# Mutating an antibody Fv against a Bacilli fibronectin type-III domain-containing protein

Target sequence: MLKLHPNAPQKPAIPTNLTGTTTVTQANLTWDDAAGATNYSIYRDGEKVGDSAIASYKDTNLTADTEYSYQVTATNESGESDKSTELKLKTSAGSGK

Starting heavy (HC) and light (LC) chains, each numbered sequentially: VH: DVQLQESGPGLVKPSQSLSLTCSVTGYSDDFPYARNWIRQFPGNKLEWMGYITPKGKTYYNPSLKNRVSITRDTSKNQFFLKLNSVTAEDTARYYCTRSNTQETYWGQGTLVTVSA VL: DIVMTQSQKFMSTSVGDRVSITCKASQNKVFVLAWYQQKPGQSPKLLIYSTNFRRTGVPDRFTGSGSGTDFTLTINNMKSEDLADYFCQQLNASSQTFGAGTKLELK

In silico complex, binder last:
């Protein structure tokens, strides 16, 4: 079977520069747009938690004072990219009441 | 409350450029929403014109990309539309929006008429 | 580019009816599908995101469904305040496309 030319449809590039900030119960993620992506998938601690049409995602309902590991993939009609480098974020402590 | 407000000339002559400003007021988090321009023609058809991503990359509707540019000034919490070489077919109500997959904030829109 | 077709421009309905508004994509490439409501003199308002999730504050009589190329907004127990234009929208990372709209009218 012959390999396709470089201009054939291909999976998107792996998302890069995943960064984020946290609140007590939320994590706010951004990354660089991946060439060829039509959408992105967000993984938290290895499990998919959401999708996004833009290069950002707001994760909600997190536990306070807790570390989470995030990765992002890009997807198009030809498939899903490999996962990005992990980003570890820790939510803020809850109220000290 | 976050509010978006479009501003700019309401009348533009054919062959000239249309320039609009979207000003965001009120408290906003700096959550990285996409910033869009969307227009609504007479007869209610909606057309997405383009957006600028949270990281500053621009995407345009292919039917318009050679005439449209979107820019931003994050220090003033503003973003801008320029549409070159307008014709009467560009007469529409122009909206600015901030969006992610789960939320969309719309301005009230500004009517732009292209007429000699 | 993906064309979103709402085949009915107008739909006649009565208070209490179950109403289904359809939206068909020209290609099986829709990732995010949204529904908007627009009343006269107002900006469009998001009702449904990601095919079937209601935005906060939207009554549970509004439901979204569909997959692939065929999507539906259903209004159960139609109320007079639901008379409006309804638009579907597909979104992906590089492009967004709206349907032409469906106007609900009283019979």
């Amino acid at each position: 079977m012959l390999k396709l030319h470089p201009n054939a449809p291909q999976k998107p590039a792996i998302p890069t520069n995943l960064t984020g900030t946290t609140t007590v119960t939320q994590a706010n993620l951004t990354w660089d747009d991946a060439a060829g992506a039509t959408n992105y998938s967000i993984y938290r601690d290895g499990e998919k938690v959401g999708d996004s049409a833009i290069a950002s995602y707001k994760d909600t309902n997190l536990t306070a004072d807790t570390e989470y590991s995030y990765q992002v993939t890009a997807t198009n009609e030809s498939g899903e990219s490999d996962k990005s480098t992990e980003l570890k974020l820790k939510t803020s402590a809850g109220s000290g009441k | 409350d976050v509010q978006l407000q479009e501003s700019g000339p309401g009348l533009v002559k054919p062959s000239q450029s249309l320039s609009l400003t979207c000003s965001v007021t009120g408290y906003s988090d700096d959550f990285p929403y996409a910033r869009n321009w969307i227009r609504q023609f007479p007869g209610n058809k909606l057309e997405w014109m383009g957006y600028i991503t949270p990281k500053g990359k621009t995407y345009y509707n292919p039917s318009l990309k050679n005439r449209v540019s979107i820019t931003r000034d994050t220090s003033k919490n503003q973003f801008f539309l320029k549409l070159n070489s307008v014709t009467a077919e560009d007469t529409a109500r122009y909206y600015c929006t901030r969006s992610n997959t789960q939320e969309t904030y719309w301005g009230q829109g500004t009517l732009v008429t292209v007429s000699a | 580019d993906i064309v979103m077709t709402q085949s009915q421009k107008f739909m006649s309905t009565s208070v209490g009816d179950r109403v289904s508004i359809t939206c068909k994509a020209s290609q099986n490439k829709v990732f995010v599908l949204a529904w908007y409501q627009q009343k006269p003199g107002q900006s469009p308002k998001l009702l449904i995101y990601s095919t079937n999730f209601r935005r906060t504050g939207v009554p549970d009589r509004f439901t979204g469904s569909g997959s692939g190329t065929d999507f539906t907004l259903t209004i159960n127990n139609m109320k007079s305040e639901d008379l409006a234009d309804y638009f579907c929208q597909q979104l992906n990372a590089s492009s967004q496309t709206f349907g032409a709209g469906t106007k609900l009218e009283l019979k």

The structures and binding effects described here, however plausible, were computed and not measured.

## Design 1: HC P54Y

HC Pro54, in CDR-H2, only grazed target Ser56. Mutation to tyrosine was predicted to reduce binding, so the starting sequence remained the working design. The variant had no reliable pose, which left the cause uncertain, though proline's small, rigid ring may have suited this loop.

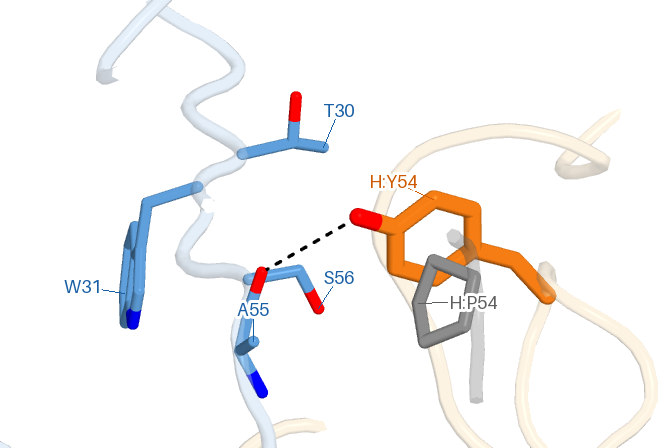
HC P54Y near target Thr30, Trp31, Ala55 and Ser56, with the old side chain gray, the new one orange and target residues blue. These views use one predicted model apiece and draw its polar contacts as dashes; the description keeps to bonds found in a majority of the models.

## Design 2: HC Y51I

HC Tyr51, also in CDR-H2, packed against target Ile54. Introducing isoleucine gave no real shift in predicted binding, and the mutation was dropped. The shorter side chain only brushed that residue, suggesting that the aromatic ring was dispensable.

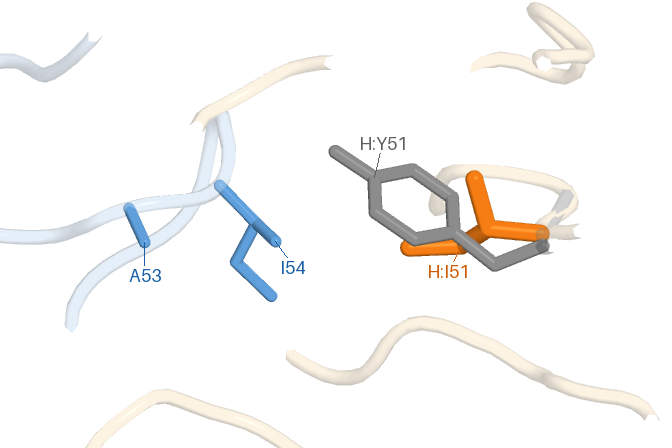
HC Y51I beside target Ala53 and Ile54.

## Design 3: HC K55F

HC Lys55, in CDR-H2, lay against target Thr30 and Trp31. The phenylalanine variant was predicted to associate about as readily as the working design and was not kept. Its ring retained only the Thr30 contact, while nearby packing on target Asp33 disappeared. Lysine's charge had apparently contributed little.

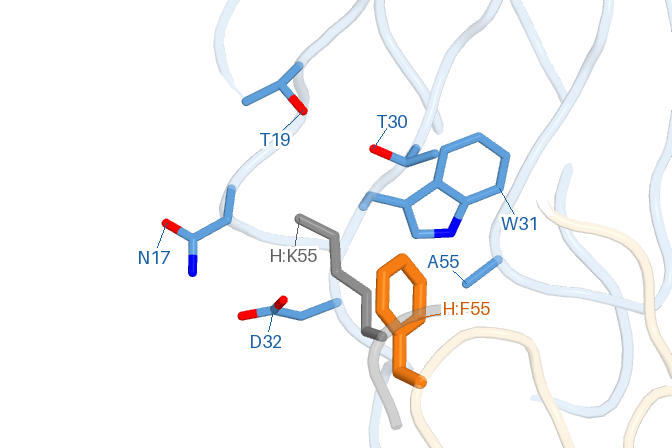
HC K55F among target Thr30, Trp31 and Asp32.

## Design 4: HC K55R

Arginine was next to replace HC Lys55 against target Thr30 and Trp31. With K55R, the binder was expected to bind far more tightly, and this became the working design.

Arginine preserved the packing and added a salt bridge to target Asp32. It also hydrogen-bonded to the target's Thr19 and Thr30 side chains and Asn17 and Thr30 backbones. Both residues are positive, so the gain probably came from arginine's reach and its flat guanidinium group, which can engage several acceptors at once.

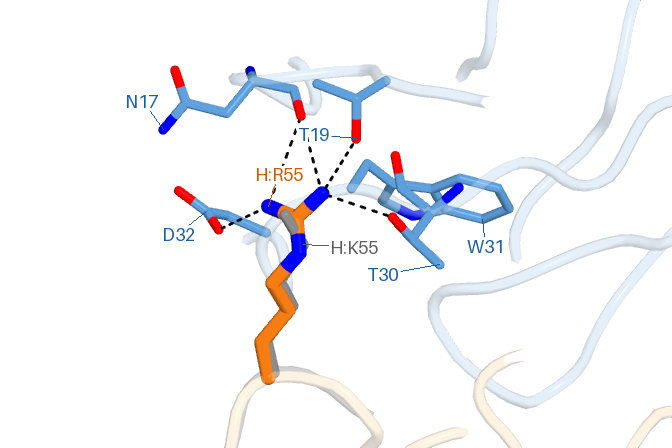
HC K55R with target Asn17, Thr19, Thr30, Trp31 and Asp32.

## Design 5: HC F31T

HC Phe31, in CDR-H1, covered target Asn28, Ser56, Tyr57 and Lys58. Its mutation to threonine was predicted to be affinity-neutral and was set aside. Threonine hydrogen-bonded to Asn28 and packed on Lys58, and HC Pro32 gained packing. These gains may have offset the missing ring and the polar contacts lost from CDR-H3.

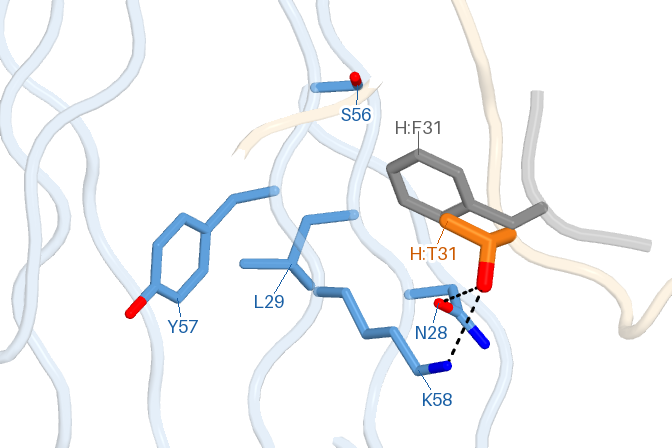
HC F31T facing target Asn28, Ser56, Tyr57 and Lys58.

## Design 6: HC Y51E

Glutamate was evaluated in place of HC Tyr51, which rested on target Ile54. The result was a looser predicted binder, and tyrosine stayed. Glutamate made scant contact, and LC Phe31 lost its packing on target Thr38. Since isoleucine had been tolerated with equally little contact, the likely cost was a charge beside a hydrophobic surface.

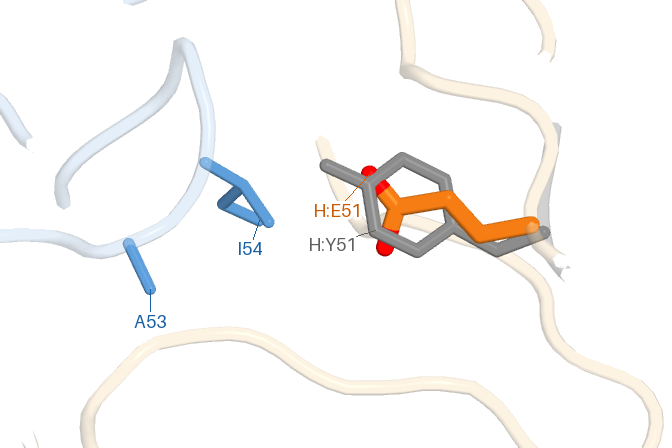
HC Y51E next to target Ala53 and Ile54.

## Design 7: HC T101N

HC Thr101, in CDR-H3, hydrogen-bonded to target Ser52 in the working design. Mutation to asparagine was predicted to enhance binding and was carried forward. Asparagine instead packed on target Tyr57 and hydrogen-bonded to the backbone of target Lys58. Its longer reach to this strand seemingly outweighed the loss of a salt bridge between HC Glu103 and the same lysine.

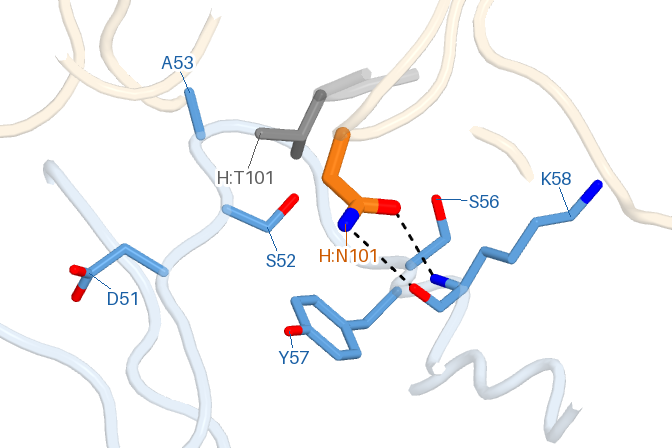
HC T101N near target Ser52, Tyr57 and Lys58.

## Design 8: HC Y51L

Leucine was introduced at HC Tyr51, the packing partner of target Ile54. Predicted binding barely shifted, and the working design stood. Leucine maintained that packing, consistent with a site that accepted various nonpolar side chains.

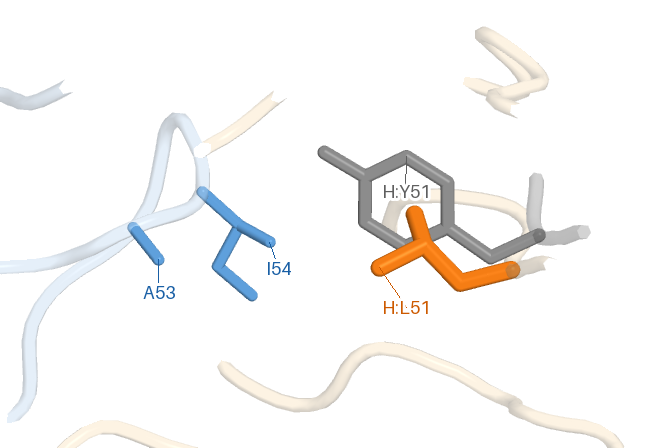
HC Y51L alongside target Ala53 and Ile54.

## Design 9: HC R55F

HC Arg55 bonded to target Asn17, Thr19, Thr30 and Asp32 and packed on Thr30 and Trp31. The phenylalanine variant was predicted to associate far less readily and was discarded. The ring merely skimmed target Trp31, Asp33 and Ala55. Phenylalanine had matched lysine earlier, so the drop probably reflected the loss of arginine's polar network.

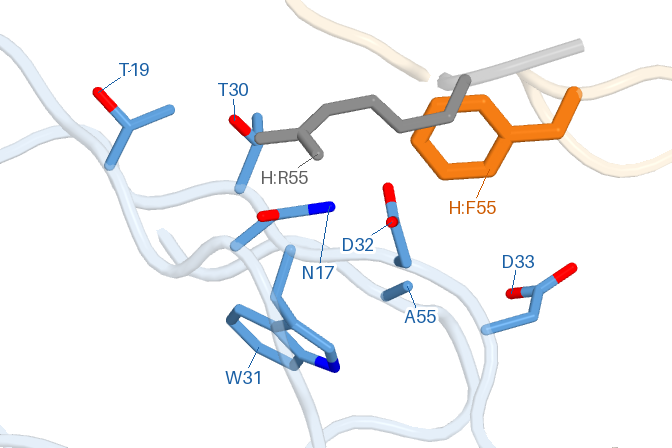
HC R55F amid target Asn17, Thr19, Thr30, Trp31 and Asp32.

## Design 10: HC N100R

HC Asn100, in CDR-H3, made only glancing contact with target Ile54 and Lys58. With N100R, the binder was expected to bind about as tightly, so asparagine stayed. Arginine packed against Lys58 but brought two positive charges close together, and these effects may have cancelled.

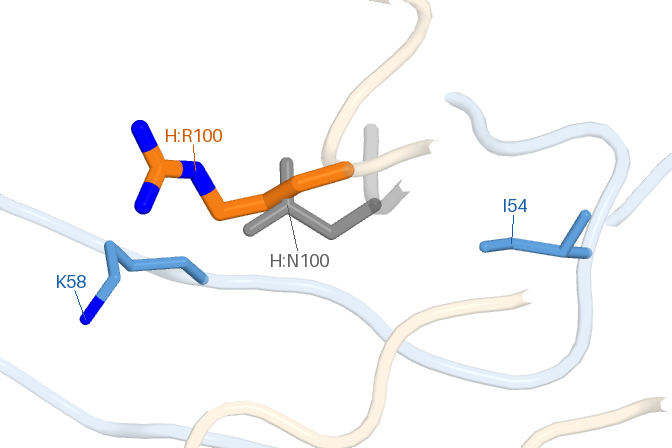
HC N100R with target Ile54 and Lys58.

## Design 11: LC A93I

LC Ala93, in CDR-L3, packed on target Thr38 and formed backbone-to-backbone hydrogen bonds with target Thr38 and Ala53. Mutation to isoleucine was classed as neutral for predicted affinity and was not adopted. Isoleucine spread across target Ala37, Thr38, Asn39, Tyr40 and Ala53 but gave up the backbone bond to Ala53, perhaps an even trade.

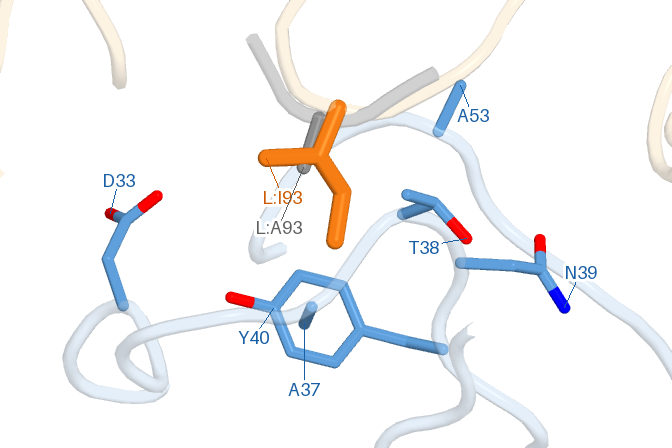
LC A93I against target Ala37, Thr38, Asn39, Tyr40 and Ala53.

## Design 12: HC F31I

Isoleucine was evaluated at HC Phe31, which now packed on target Asn28 and Lys58. The variant was about as tight a predicted binder as the working design, which was retained. Isoleucine made no lasting target contact. Together with the threonine result, this suggested that the ring supplied little binding energy.

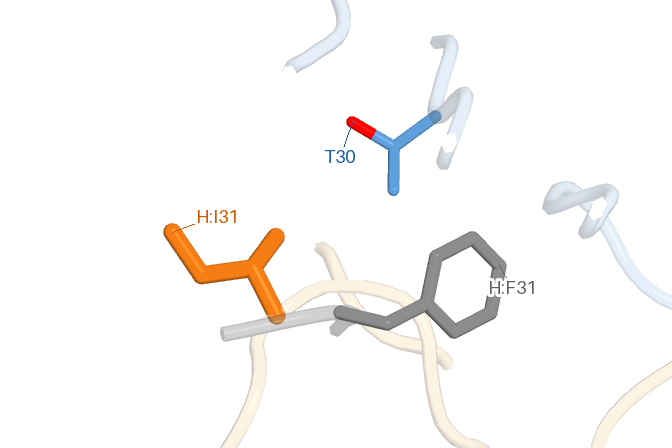
HC F31I near target Thr30, with the old binder laid onto the new pose.

## Design 13: HC N100D

Aspartate replaced HC Asn100, which sat just within reach of target Ile54 and Lys58. The prediction was enhanced binding, and N100D joined the working design. Aspartate formed a salt bridge with Lys58, and HC Asn101 gained packing on that lysine. Because aspartate and asparagine are nearly the same size, and arginine had brought no benefit, the negative charge was the likely cause.

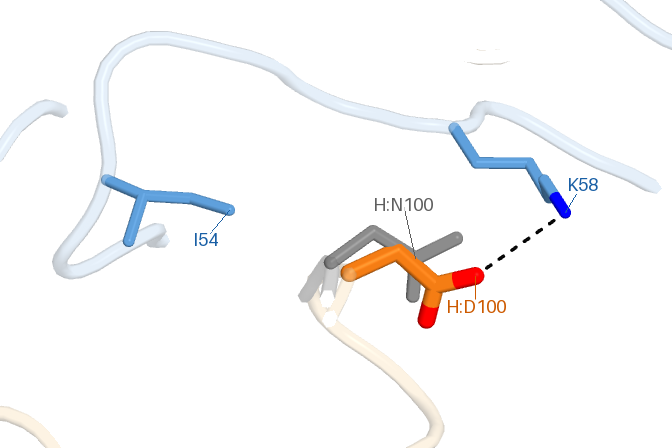
HC N100D beside target Ile54 and Lys58.

## Design 14: HC Y59N

HC Tyr59, in CDR-H2, lightly touched target Asp33. Introducing asparagine produced a decline in predicted binding, and the mutation was rejected. Asparagine held no steady target contact. Elsewhere, packing on target Ser56 and the backbone bond from LC Ala93 to target Ala53 disappeared. Tyrosine's own slight contact hardly explained the decline, so it may have supported the interface indirectly.

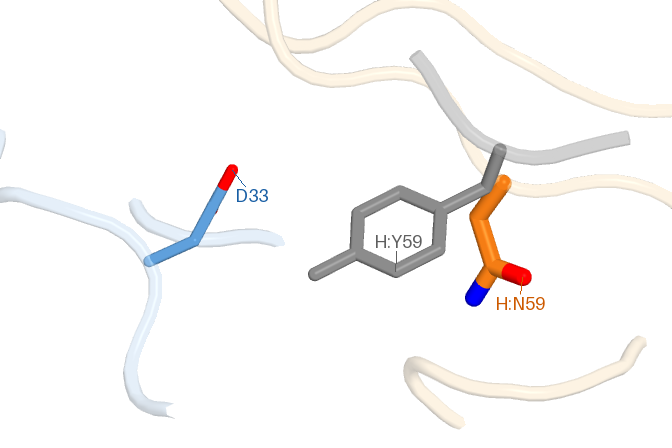
HC Y59N near target Asp33.

## Design 15: HC R55W

Tryptophan replaced HC Arg55, the partner of target Asn17, Thr19, Thr30, Trp31 and Asp32. The variant was predicted to associate far less readily, so arginine stayed. Tryptophan packed on target Thr30 and Ala55 but reproduced none of the polar bonds, and HC Thr53 lost its hold on target Asp33. As with phenylalanine, aromatic bulk seemed a poor substitute for guanidinium.

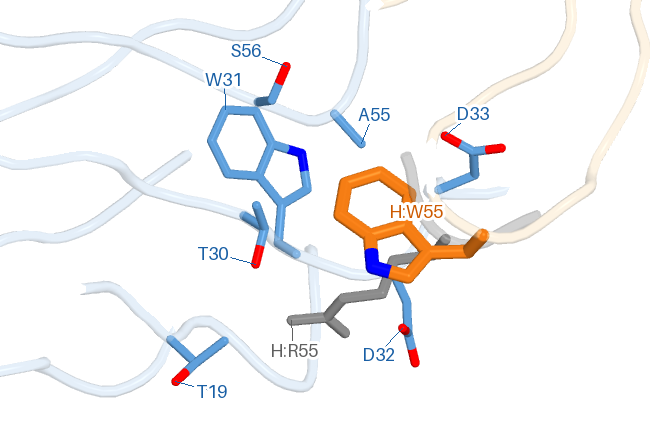
HC R55W among target Thr19, Thr30, Trp31, Asp32 and Ala55.

## Design 16: LC A93I

This mutation was revisited with HC Asp100 in place, while LC Ala93 still packed on target Thr38 and paired with the backbones of target Thr38 and Ala53. With A93I, the binder was expected to bind about as tightly, and alanine was kept. Isoleucine again exchanged the Ala53 backbone bond for broader packing, apparently without net benefit.

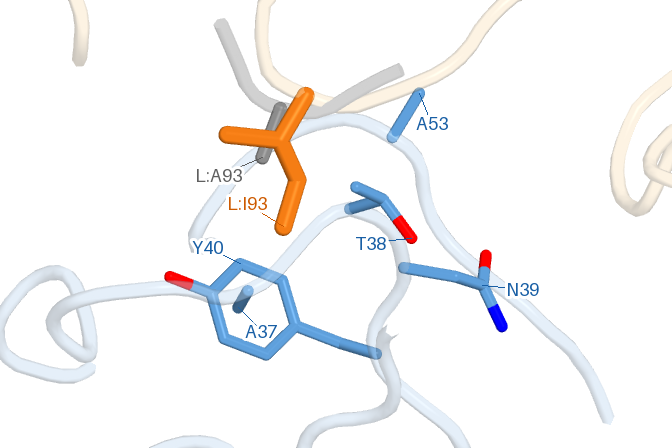
LC A93I with target Ala37, Thr38, Asn39, Tyr40 and Ala53.

## Design 17: HC Y33I

HC Tyr33, in CDR-H1, grazed target Lys58. Mutation to isoleucine was predicted to be affinity-neutral and was left out. Isoleucine had no persistent target contact, and the salt bridge from HC Asp29 to Lys58 vanished. That loss may have mattered little because HC Asp100 also paired with the lysine.

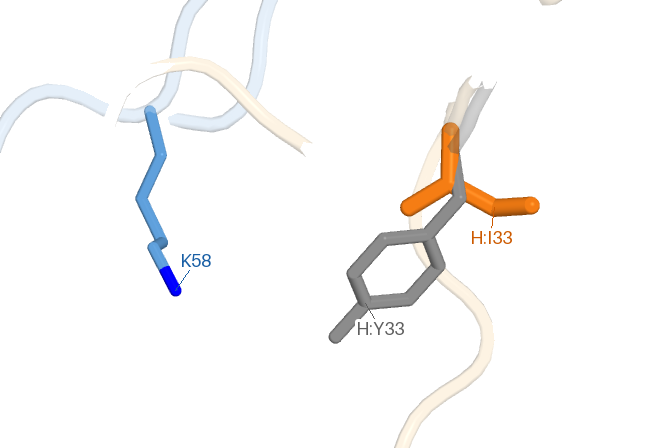
HC Y33I near target Lys58.

## The final design and what this target wants

The best design overall was Design 13, carrying HC K55R/N100D/T101N. It had a confidently modelled interface and was predicted to bind far better than the starting antibody.

Final sequence: VH: DVQLQESGPGLVKPSQSLSLTCSVTGYSDDFPYARNWIRQFPGNKLEWMGYITPRGKTYYNPSLKNRVSITRDTSKNQFFLKLNSVTAEDTARYYCTRSDNQETYWGQGTLVTVSA VL: DIVMTQSQKFMSTSVGDRVSITCKASQNKVFVLAWYQQKPGQSPKLLIYSTNFRRTGVPDRFTGSGSGTDFTLTINNMKSEDLADYFCQQLNASSQTFGAGTKLELK

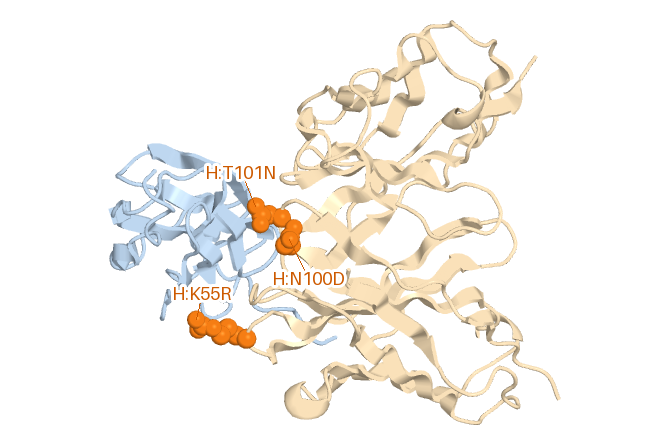
The whole final complex, with the target pale blue, the binder pale orange and the side chains that differ from the start as orange spheres.

The predictions favored arginine at HC 55 above all, where it bonded to target Asn17, Thr19, Thr30 and Asp32. Lysine, phenylalanine and tryptophan all fell well short. They also favored polar partners for target Lys58: aspartate at HC 100 for its charge, and asparagine at HC 101 for its backbone and the neighboring target Tyr57. HC Asp29 and Gln102 contacted the same lysine but were never mutated.

At HC 51, beside target Ile54, the predictions accepted tyrosine, leucine or isoleucine and disfavored a negative charge. They supported keeping HC Tyr59 and, with less structural certainty, HC Pro54, although replacing either removed only a faint direct contact. The substitutions tried at HC 31, HC 33 and LC 93 made little difference. Overall, the predictions rewarded well-placed charges and hydrogen bonds, while extra hydrophobic bulk brought no gain wherever it was tried.